# Tuning a minibinder against HisH

The target is the imidazole glycerol phosphate synthase subunit HisH: MQTVALIDYGSGNLRSAEKALREAARRRALDADIVVTADPDLVAKADRVFLPGVGAFASCRAGLDATGVYEAMNQAVHGRGVPFMGICVGHQLLATEGLEFGVTPGLNWIQGQVKKLEPNDPTLTIPHMGWNAISLVRPHALFAGIDDGAHMYFANSFALTPSHVEDVVATADHGGPFTAAVAKDNVAGVQFHPEKSQASGLALLANFLEWRP

The starting design is a 94-residue minibinder: GRRFTREERREARRQYREVLRALGDMVRAKMRGDDEEEERAFRRAVRASNRLERDFPRESGPYQRFEMFIVLLLDDEEQLEYIRRAIRRLERED

A model of the two together, with the target as the first chain:
Amino acid sequence: MQTVALIDYGSGNLRSAEKALREAARRRALDADIVVTADPDLVAKADRVFLPGVGAFASCRAGLDATGVYEAMNQAVHGRGVPFMGICVGHQLLATEGLEFGVTPGLNWIQGQVKKLEPNDPTLTIPHMGWNAISLVRPHALFAGIDDGAHMYFANSFALTPSHVEDVVATADHGGPFTAAVAKDNVAGVQFHPEKSQASGLALLANFLEWRP
Amino acid sequence: GRRFTREERREARRQYREVLRALGDMVRAKMRGDDEEEERAFRRAVRASNRLERDFPRESGPYQRFEMFIVLLLDDEEQLEYIRRAIRRLERED
């Protein structure tokens, strides 16, 4: 039985994320205990860490600081090497910094910046909302069994631009390409909401539960 | 951007009803555990939503906002209730 810490730092649709992780485990007959928690001791001991997030980059960063879970996440992920996945703003927090309403430091686990989308088509709206196809840039265990062009649900005005192209796993297009997924060592992030992306989203979550980086 | 004519607004509403019907089918299939119909309905919703955005890009914003509200913020039963209400309103406008 592996323990998956679903971080409750005051952001994200925790119920939807929890349900999706449990359903992904069930579909693959995986033995996983999904624990929604803000307790640093539970986070530090977890076998996997899952970071949701919605809203402003700075608000989410402040939430991590205020709850005390940041150091426990760092200890689990970098100290013990457990698999980590961030989604949406949780993915964005992996960056060196976010440029939403000024400059806010991120975790710097995936070097790069979170910047506003700049569609080259003036008819396209910001935020980018809806189902959109992802383009797989390179093979990765997280996308095993997921077709190039699979549709995922996006709701973002900003995106992470990694400093290192090798950290990019998938892109999407909204008047030009932007990074949809990153991975480096045991750390991964997706800009989309796998918990709202039906079969392809559940497959990605199940791959995360099996991932041994 | 260009203002929509009466005919164009009617067509946009028709396309949006297709999105809403496909979303409703998807949620109903999910609630009864019909994975194959859920996936088929999802693909229909994606195609209809993409067509609406392509055909009416500047005027699709309110539809996309409502879609986001349904998908991200509501559970299955609430989604069906809001979908039903939206379809009825659009039908009355035609």
């Amino acid at each position: 039985m592996q323990t998956v810490a679903l971080i409750d730092y005051g952001s994200g649709n925790l119920r939807s994320a929890e349900k999706a992780l449990r359903e992904a485990a069930r579909r693959r007959a995986l033995d996983a205990d999904i624990v929604v928690t803000a307790d640093p001791d539970l986070v530090a001991k977890a076998d996997r860490v899952f970071l949701p997030g919605v809203g402003a980059f700075a608000s989410c960063r402040a939430g991590l600081d205020a709850t005390g879970v940041y150091e426990a996440m760092n200890q689990a992920v970098h100290g013990r090497g457990v698999p980590f996945m961030g989604i949406c703003v949780g993915h964005q927090l992996l960056a060196t910094e976010g440029l939403e309403f000024g400059v806010t430091p991120g975790l710097n686990w995936i070097q790069g910046q979170v910047k506003k989308l700049e569609p080259n088509d003036p008819t396209l709206t910001i935020p980018h909302m809806g189902w959109n196809a992802i383009s797989l840039v390179r093979p990765h265990a997280l996308f095993a069994g997921i077709d190039d062009g699979a549709h995922m649900y996006f709701a973002n005005s900003f995106a992470l631009t990694p400093s290192h192209v090798e950290d990019v796993v998938a892109t999407a297009d909204h008047g030009g390409p932007f990074t949809a997924a990153v991975a480096k060592d045991n750390v991964a992030g997706v800009q989309f909401h796998p918990e709202k992306s039906q079969a392809s989203g559940l497959a990605l979550l199940a791959n995360f539960l099996e991932w041994r980086p | 951007g260009r203002r929509f004519t009466r005919e164009e607004r009617r067509e946009a509403r028709r396309q949006y009803r297709e999105v809403l019907r496909a979303l409703g089918d998807m949620v109903r299939a999910k609630m009864r555990g019909d994975d194959e119909e859920e996936e088929r309905a999802f693909r229909r919703a994606v195609r209809a939503s993409n067509r609406l955005e392509r055909d009416f890009p500047r005027e699709s914003g309110p539809y996309q906002r409502f879609e986001m509200f349904i998908v991200l913020l509501l559970d299955d039963e609430e989604q069906l209730e809001y979908i039903r209400r939206a379809i009825r309103r659009l039908e009355r406008e035609d």

The site on HisH combines strand residues (Trp131, His151, Tyr153, Ala155) with loop residues, including Asn13, Thr123, Met129, Gly130, His193, Lys196 and Gln198. Ser16, Lys19 and Arg27 contribute from helices. The starting binder meets this surface with three helices and the loop between helices 2 and 3.

All structures and effects on binding here come from computational prediction and should be read as plausible estimates, since none has been measured. Each variant is built on, and compared with, the best design so far, called the template. Mutated positions always belong to the binder.

## Gly61→Pro

Predicted binding is reduced. Gly61, in helix 3, has no lasting contact with HisH, yet the proline variant cannot be placed reliably on the target. Proline restricts the backbone and lacks an amide hydrogen, so it may disturb the helix that carries several interface residues.

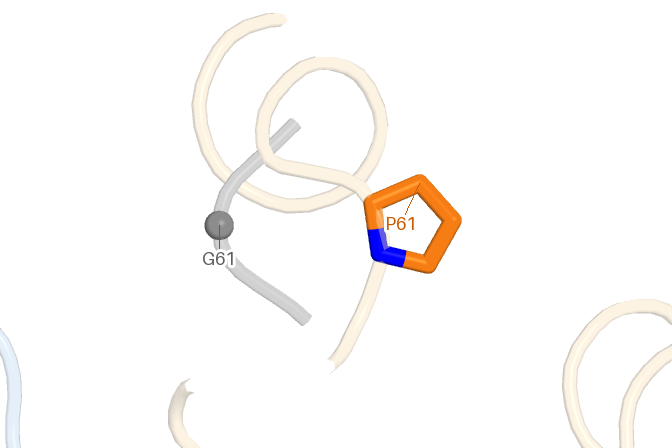
Gly61→Pro overlaid on the earlier design's pose, with the old side chain gray and the new one orange; target residues, blue in these close-ups, are too distant to appear. In every panel, a dashed line is a polar contact in that particular model; the discussion ignores those that don't recur across predictions.

## Phe42→Glu and Gln64→Phe

This pair is expected to hurt. In the template, Phe42 in helix 2 rests against the target's Trp131 and Gln198, while Gln64 in helix 3 lies on its Met129. With both replaced, no dependable bound arrangement emerges, and this variant alone cannot apportion the blame.

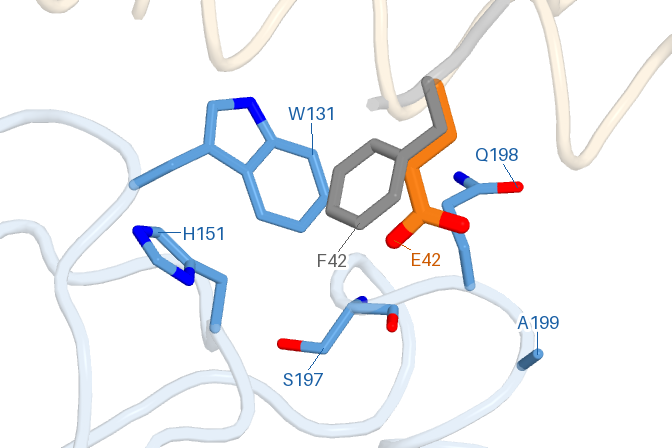
Phe42→Glu, with target residues Trp131, His151 and Gln198 among those drawn.

## Glu67→Ala

Predicted affinity decreases. Glu67 in helix 3 only grazes the target's Gly130, Trp131 and Tyr153, but with alanine the binder's placement becomes uncertain. Such light contacts explain little, though a methyl group may be too small for this space.

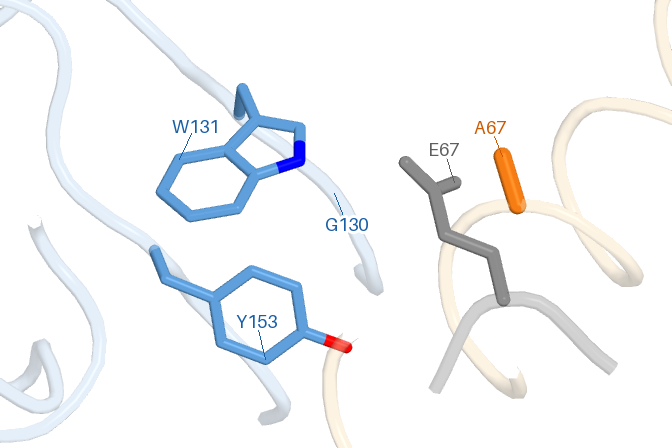
Glu67→Ala beside the target's Gly130, Trp131 and Tyr153.

## Val46→Pro

Predicted binding is essentially unchanged. Proline sits against the target's Trp131 and His151 just as valine does, although the binder's Arg58 loses touch with Thr123 on HisH. A compact nonpolar side chain seems adequate here, even one that usually strains a helix. The starting design remains the template.

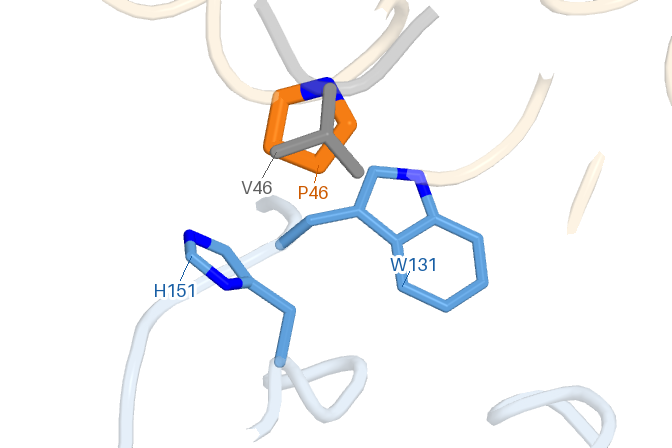
Val46→Pro next to the target's Trp131 and His151.

## Phe42→Tyr

The predicted effect is negative. Tyrosine adds only a hydroxyl to the ring that meets the target's Trp131 and Gln198, yet the modelled complex becomes unreliable. The spot may have little room for a polar tip, or no partner for one.

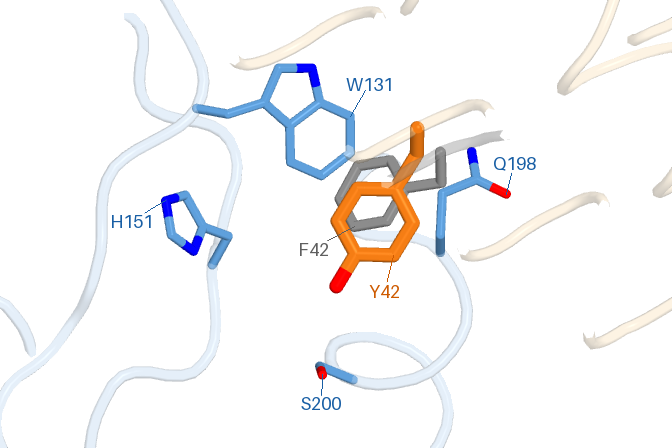
Phe42→Tyr among the target's Trp131, His151, Gln198 and Ser200.

## Phe42→Glu alone

Predicted binding is again reduced, and no convincing pose is found. Glutamate puts a charge where a flat, nonpolar ring lay against the target's Trp131. This mutation could account for the earlier double variant's decline, leaving the effect of Gln64→Phe unknown. Together with the tyrosine result, it suggests that position 42 prefers a nonpolar ring.

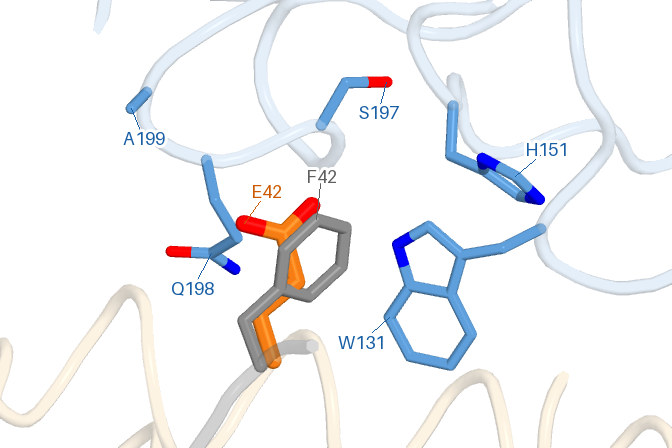
Phe42→Glu with the target's Trp131, His151, Ser197, Gln198 and Ala199.

## Met26→Leu and Met68→Trp

Predicted affinity drops. In the template, Met26 in helix 1 touches the target's Gln198. Met68 in helix 3 nestles against Met129 and Ala155 of HisH, and its backbone hydrogen-bonds to Tyr153. The variant has no trustworthy docking position. Branched leucine or bulky tryptophan may fit poorly where flexible methionine adapts, but their effects cannot be separated.

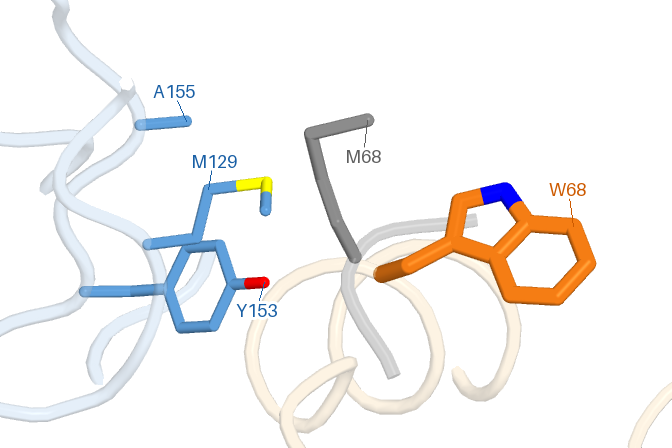
Met68→Trp overlaid on the earlier design's pose, near the target's Met129, Tyr153 and Ala155.

## Asn50→Lys and Leu72→Ala

Together these leave predicted binding about the same. In helix 2, Asn50 only skims the target's Trp131 and His151, whereas lysine hydrogen-bonds to the Trp131 backbone. In helix 3, Leu72 leans on the target's Tyr153 and His193 and makes a backbone hydrogen bond to Asn13; alanine merely brushes Asn13 and Lys196. A gain may be offsetting a loss. Neither mutation is kept.

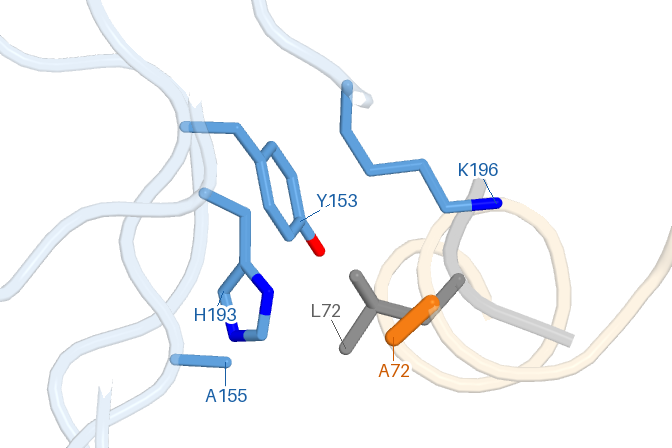
Leu72→Ala with the target's Tyr153, Ala155, His193 and Lys196.

## Ser49→Gln

Predicted binding is greatly improved. Ser49 in helix 2 makes no consistent contact, while glutamine forms a hydrogen bond to the backbone of the target's Trp131. The longer side chain probably spans a gap that serine cannot, and its amide suits an exposed peptide group. This variant becomes the template.

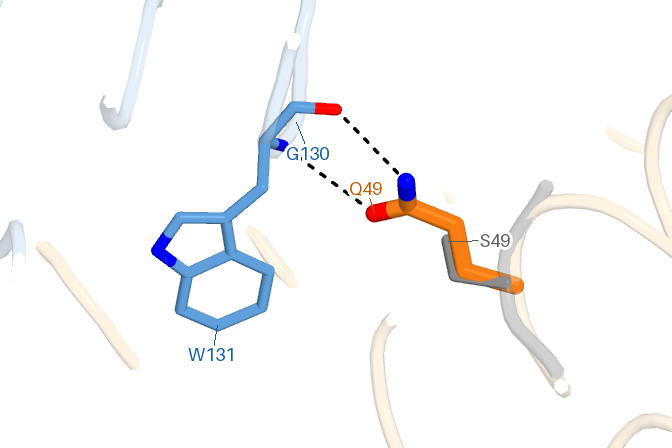
Ser49→Gln beside the target's Gly130 and Trp131.

## Met26→Tyr and Glu38→Gln

Predicted affinity decreases sharply. In the new template, Met26 contacts both Trp131 and Gln198 of HisH, and Glu38 in helix 2 lightly touches Gln198. The variant cannot be positioned with confidence. A rigid ring might crowd this corner, or the lost charge might matter. Both variants that replace Met26 fare worse, but each carries a second mutation.

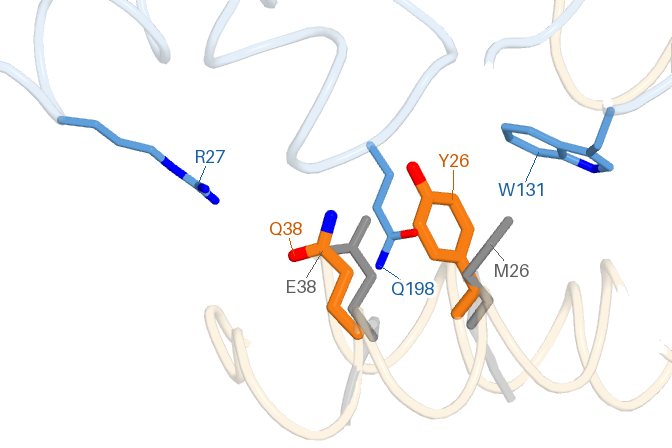
Met26→Tyr and Glu38→Gln with the target's Arg27, Trp131 and Gln198.

## Val46→Ile and Glu53→Lys

This helix 2 pair is expected to help. Isoleucine keeps valine's contact with the target's His151 but gives up Trp131, which the binder's Glu67 also stops packing against. Glu53 hardly reaches the target's Met129, whereas lysine hydrogen-bonds to its backbone.

Lysine can donate a hydrogen bond to a backbone carbonyl, which charged glutamate cannot. That is a plausible source of the gain, although neither mutation is tested alone. Both are carried forward.

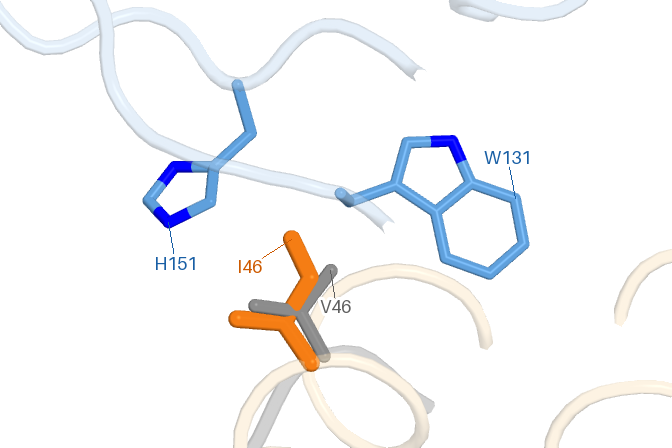
Val46→Ile next to the target's Trp131 and His151.

## Leu72→Phe

The predicted effect is negative. Phenylalanine retains leucine's packing with the target's Tyr153 and His193 and adds Ala155 and Lys196, but the backbone hydrogen bond to Asn13 disappears. Elsewhere, the binder's Ile46 and Glu67 settle onto the target's Trp131 as Met26 leaves it, and Lys53 loses its bond to Met129. The larger ring seems to shift the binder, trading hydrogen bonds for packing.

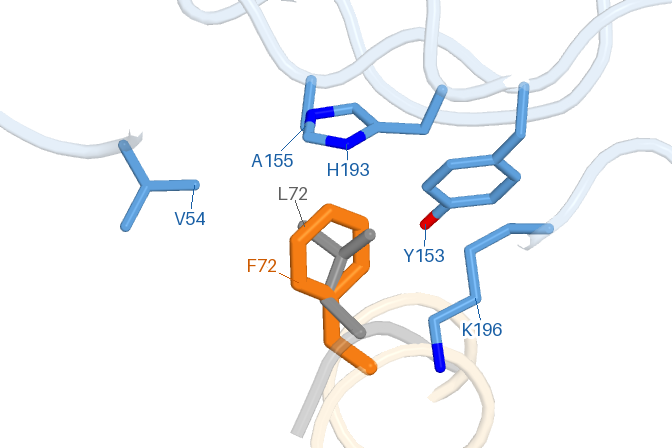
Leu72→Phe among the target's Val54, Tyr153, Ala155, His193 and Lys196.

## Leu73→Ile

Predicted affinity holds roughly steady. Leu73 in helix 3 just reaches the target's Asn13, and isoleucine has no persistent contact. The binder's Glu67 gains packing against Trp131 of HisH while Pro57 loses it against Thr123. Swapping similar side chains at the rim appears to matter little, and the template stays.

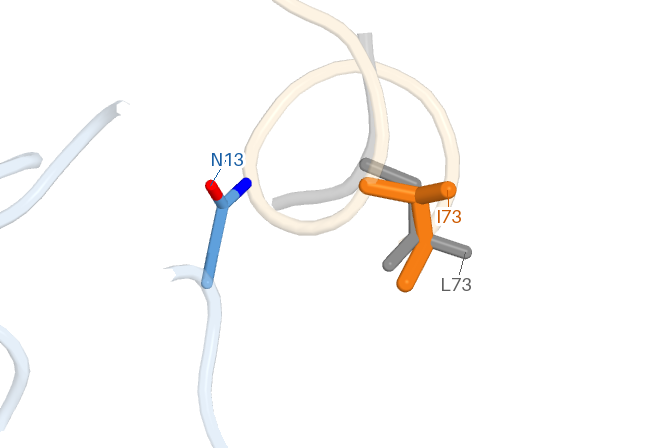
Leu73→Ile near the target's Asn13.

## Leu23→Trp

This helix 1 mutation is expected to hurt. Leucine lies against the target's Trp131, while tryptophan meets Tyr153 instead. The binder's Val71 loses its packing with Trp131, Tyr153 and Lys196, suggesting that the large ring displaces it. New contacts from the binder's Ile46 to Trp131, Arg65 to Pro127 and the Leu73 backbone to Asn13 apparently do not compensate.

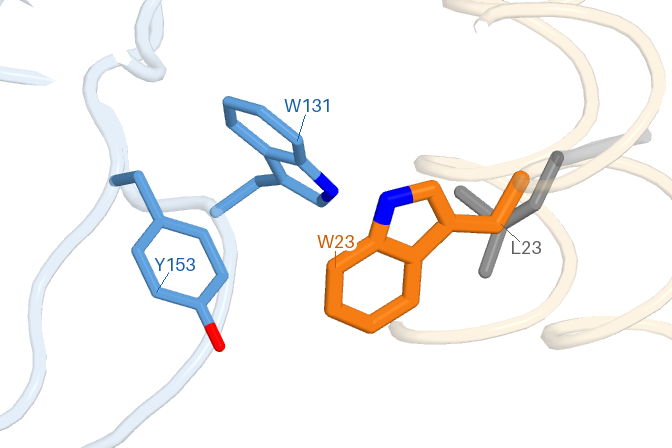
Leu23→Trp with the target's Trp131 and Tyr153.

## Leu73→Phe

Predicted binding is improved. Like leucine, phenylalanine makes only glancing contact with the target's Asn13, so the interface offers no clear explanation. The mutation joins the template.

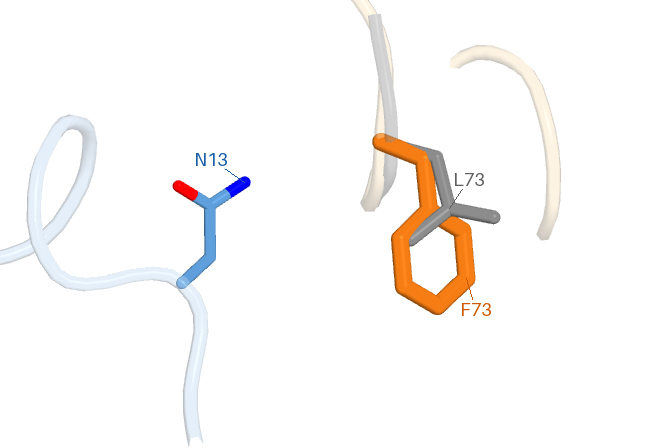
Leu73→Phe near the target's Asn13.

## Gln49→Ile and Glu67→Phe

The predicted effect is strongly negative. In the template, Gln49 hydrogen-bonds to the backbone of the target's Trp131, and Glu67 now does so to Tyr153. Neither new side chain can make those bonds, and the model finds no credible complex. Losing glutamine is a natural suspect given the earlier gain at position 49, but phenylalanine could also be too bulky at 67.

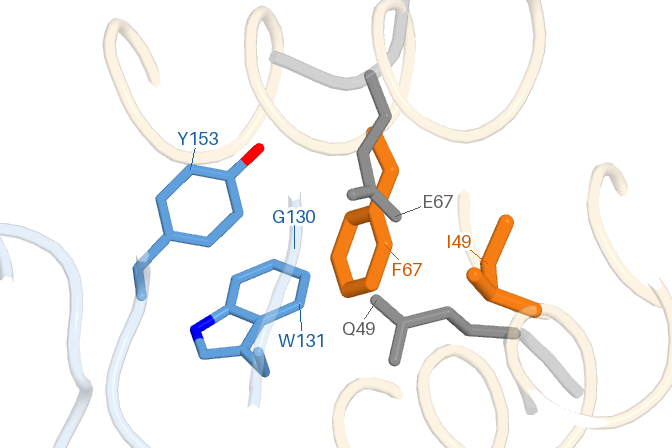
Gln49→Ile and Glu67→Phe overlaid on the earlier design's pose, with the target's Gly130, Trp131 and Tyr153.

## Glu67→Ile

Predicted affinity increases. Isoleucine gives up glutamate's hydrogen bond to the target's Tyr153 and touches that residue only faintly. The gains appear elsewhere: the binder's Gln49 now rests on Gly130 of HisH, the Leu74 backbone hydrogen-bonds to Lys196, and Asp76 forms a salt bridge with Lys19.

A medium-sized, uncharged side chain may let the binder seat better, filling space that alanine leaves empty, although alanine was tried on an earlier template. The mutation is kept.

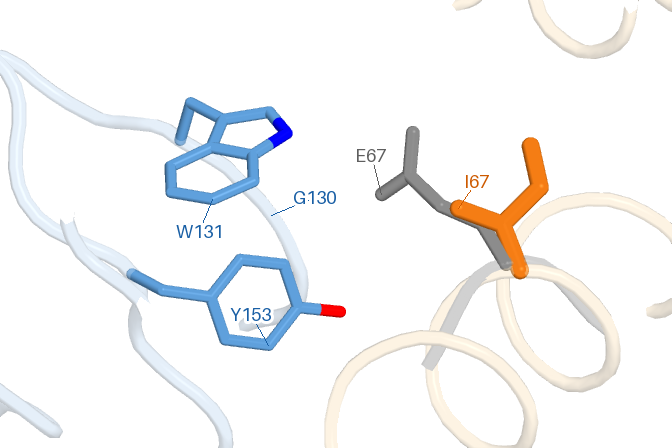
Glu67→Ile beside the target's Gly130, Trp131 and Tyr153.

## The final design

This last variant is the best overall, with Val46→Ile, Ser49→Gln, Glu53→Lys, Glu67→Ile and Leu73→Phe. Its predicted binding is far better than the starting design's, and its interface is modelled with confidence.

Its sequence is: GRRFTREERREARRQYREVLRALGDMVRAKMRGDDEEEERAFRRAIRAQNRLKRDFPRESGPYQRFIMFIVLFLDDEEQLEYIRRAIRRLERED

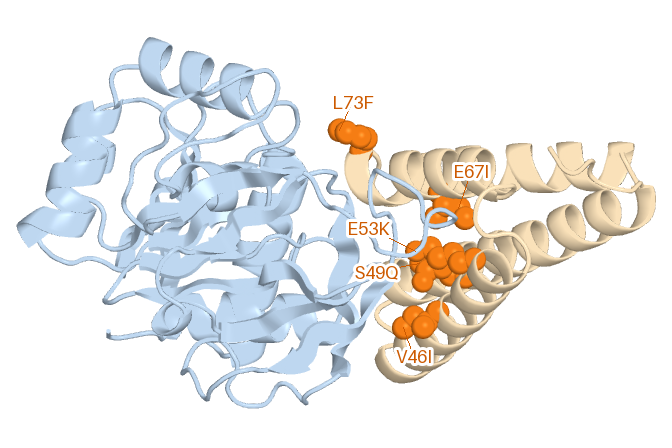
The final complex, with the target pale blue, the binder pale orange and the side chains that differ from the start as orange spheres.

## What HisH wants from a binder

The predictions favor nonpolar cover around the target's Trp131, supplied by the binder's Met26, Phe42 and Val71, with Ile46 against neighboring His151. Further along, the binder's Met68 and Leu72 cover Met129, Ala155 and His193.

They also favor long polar side chains that reach the target's backbone from Met129 to Trp131. Glutamine at binder position 49 is the clearest case, while lysine at 53 is supported only in combination with Ile46. Isoleucine is preferred at 67 and, for unclear reasons, phenylalanine at 73.

At the edges, the modelled complex pairs the binder's Asp35 with the target's Arg27, Asp75 with Lys19 and Lys196, and Asp76 with Lys19, though no variant tests these acidic residues.

The predictions argue against glutamate or tyrosine at binder position 42, proline at 61, alanine at 67, and large aromatic rings in place of Leu23 or Leu72. Replacing either interface methionine also looks risky, on the weaker evidence of paired mutations.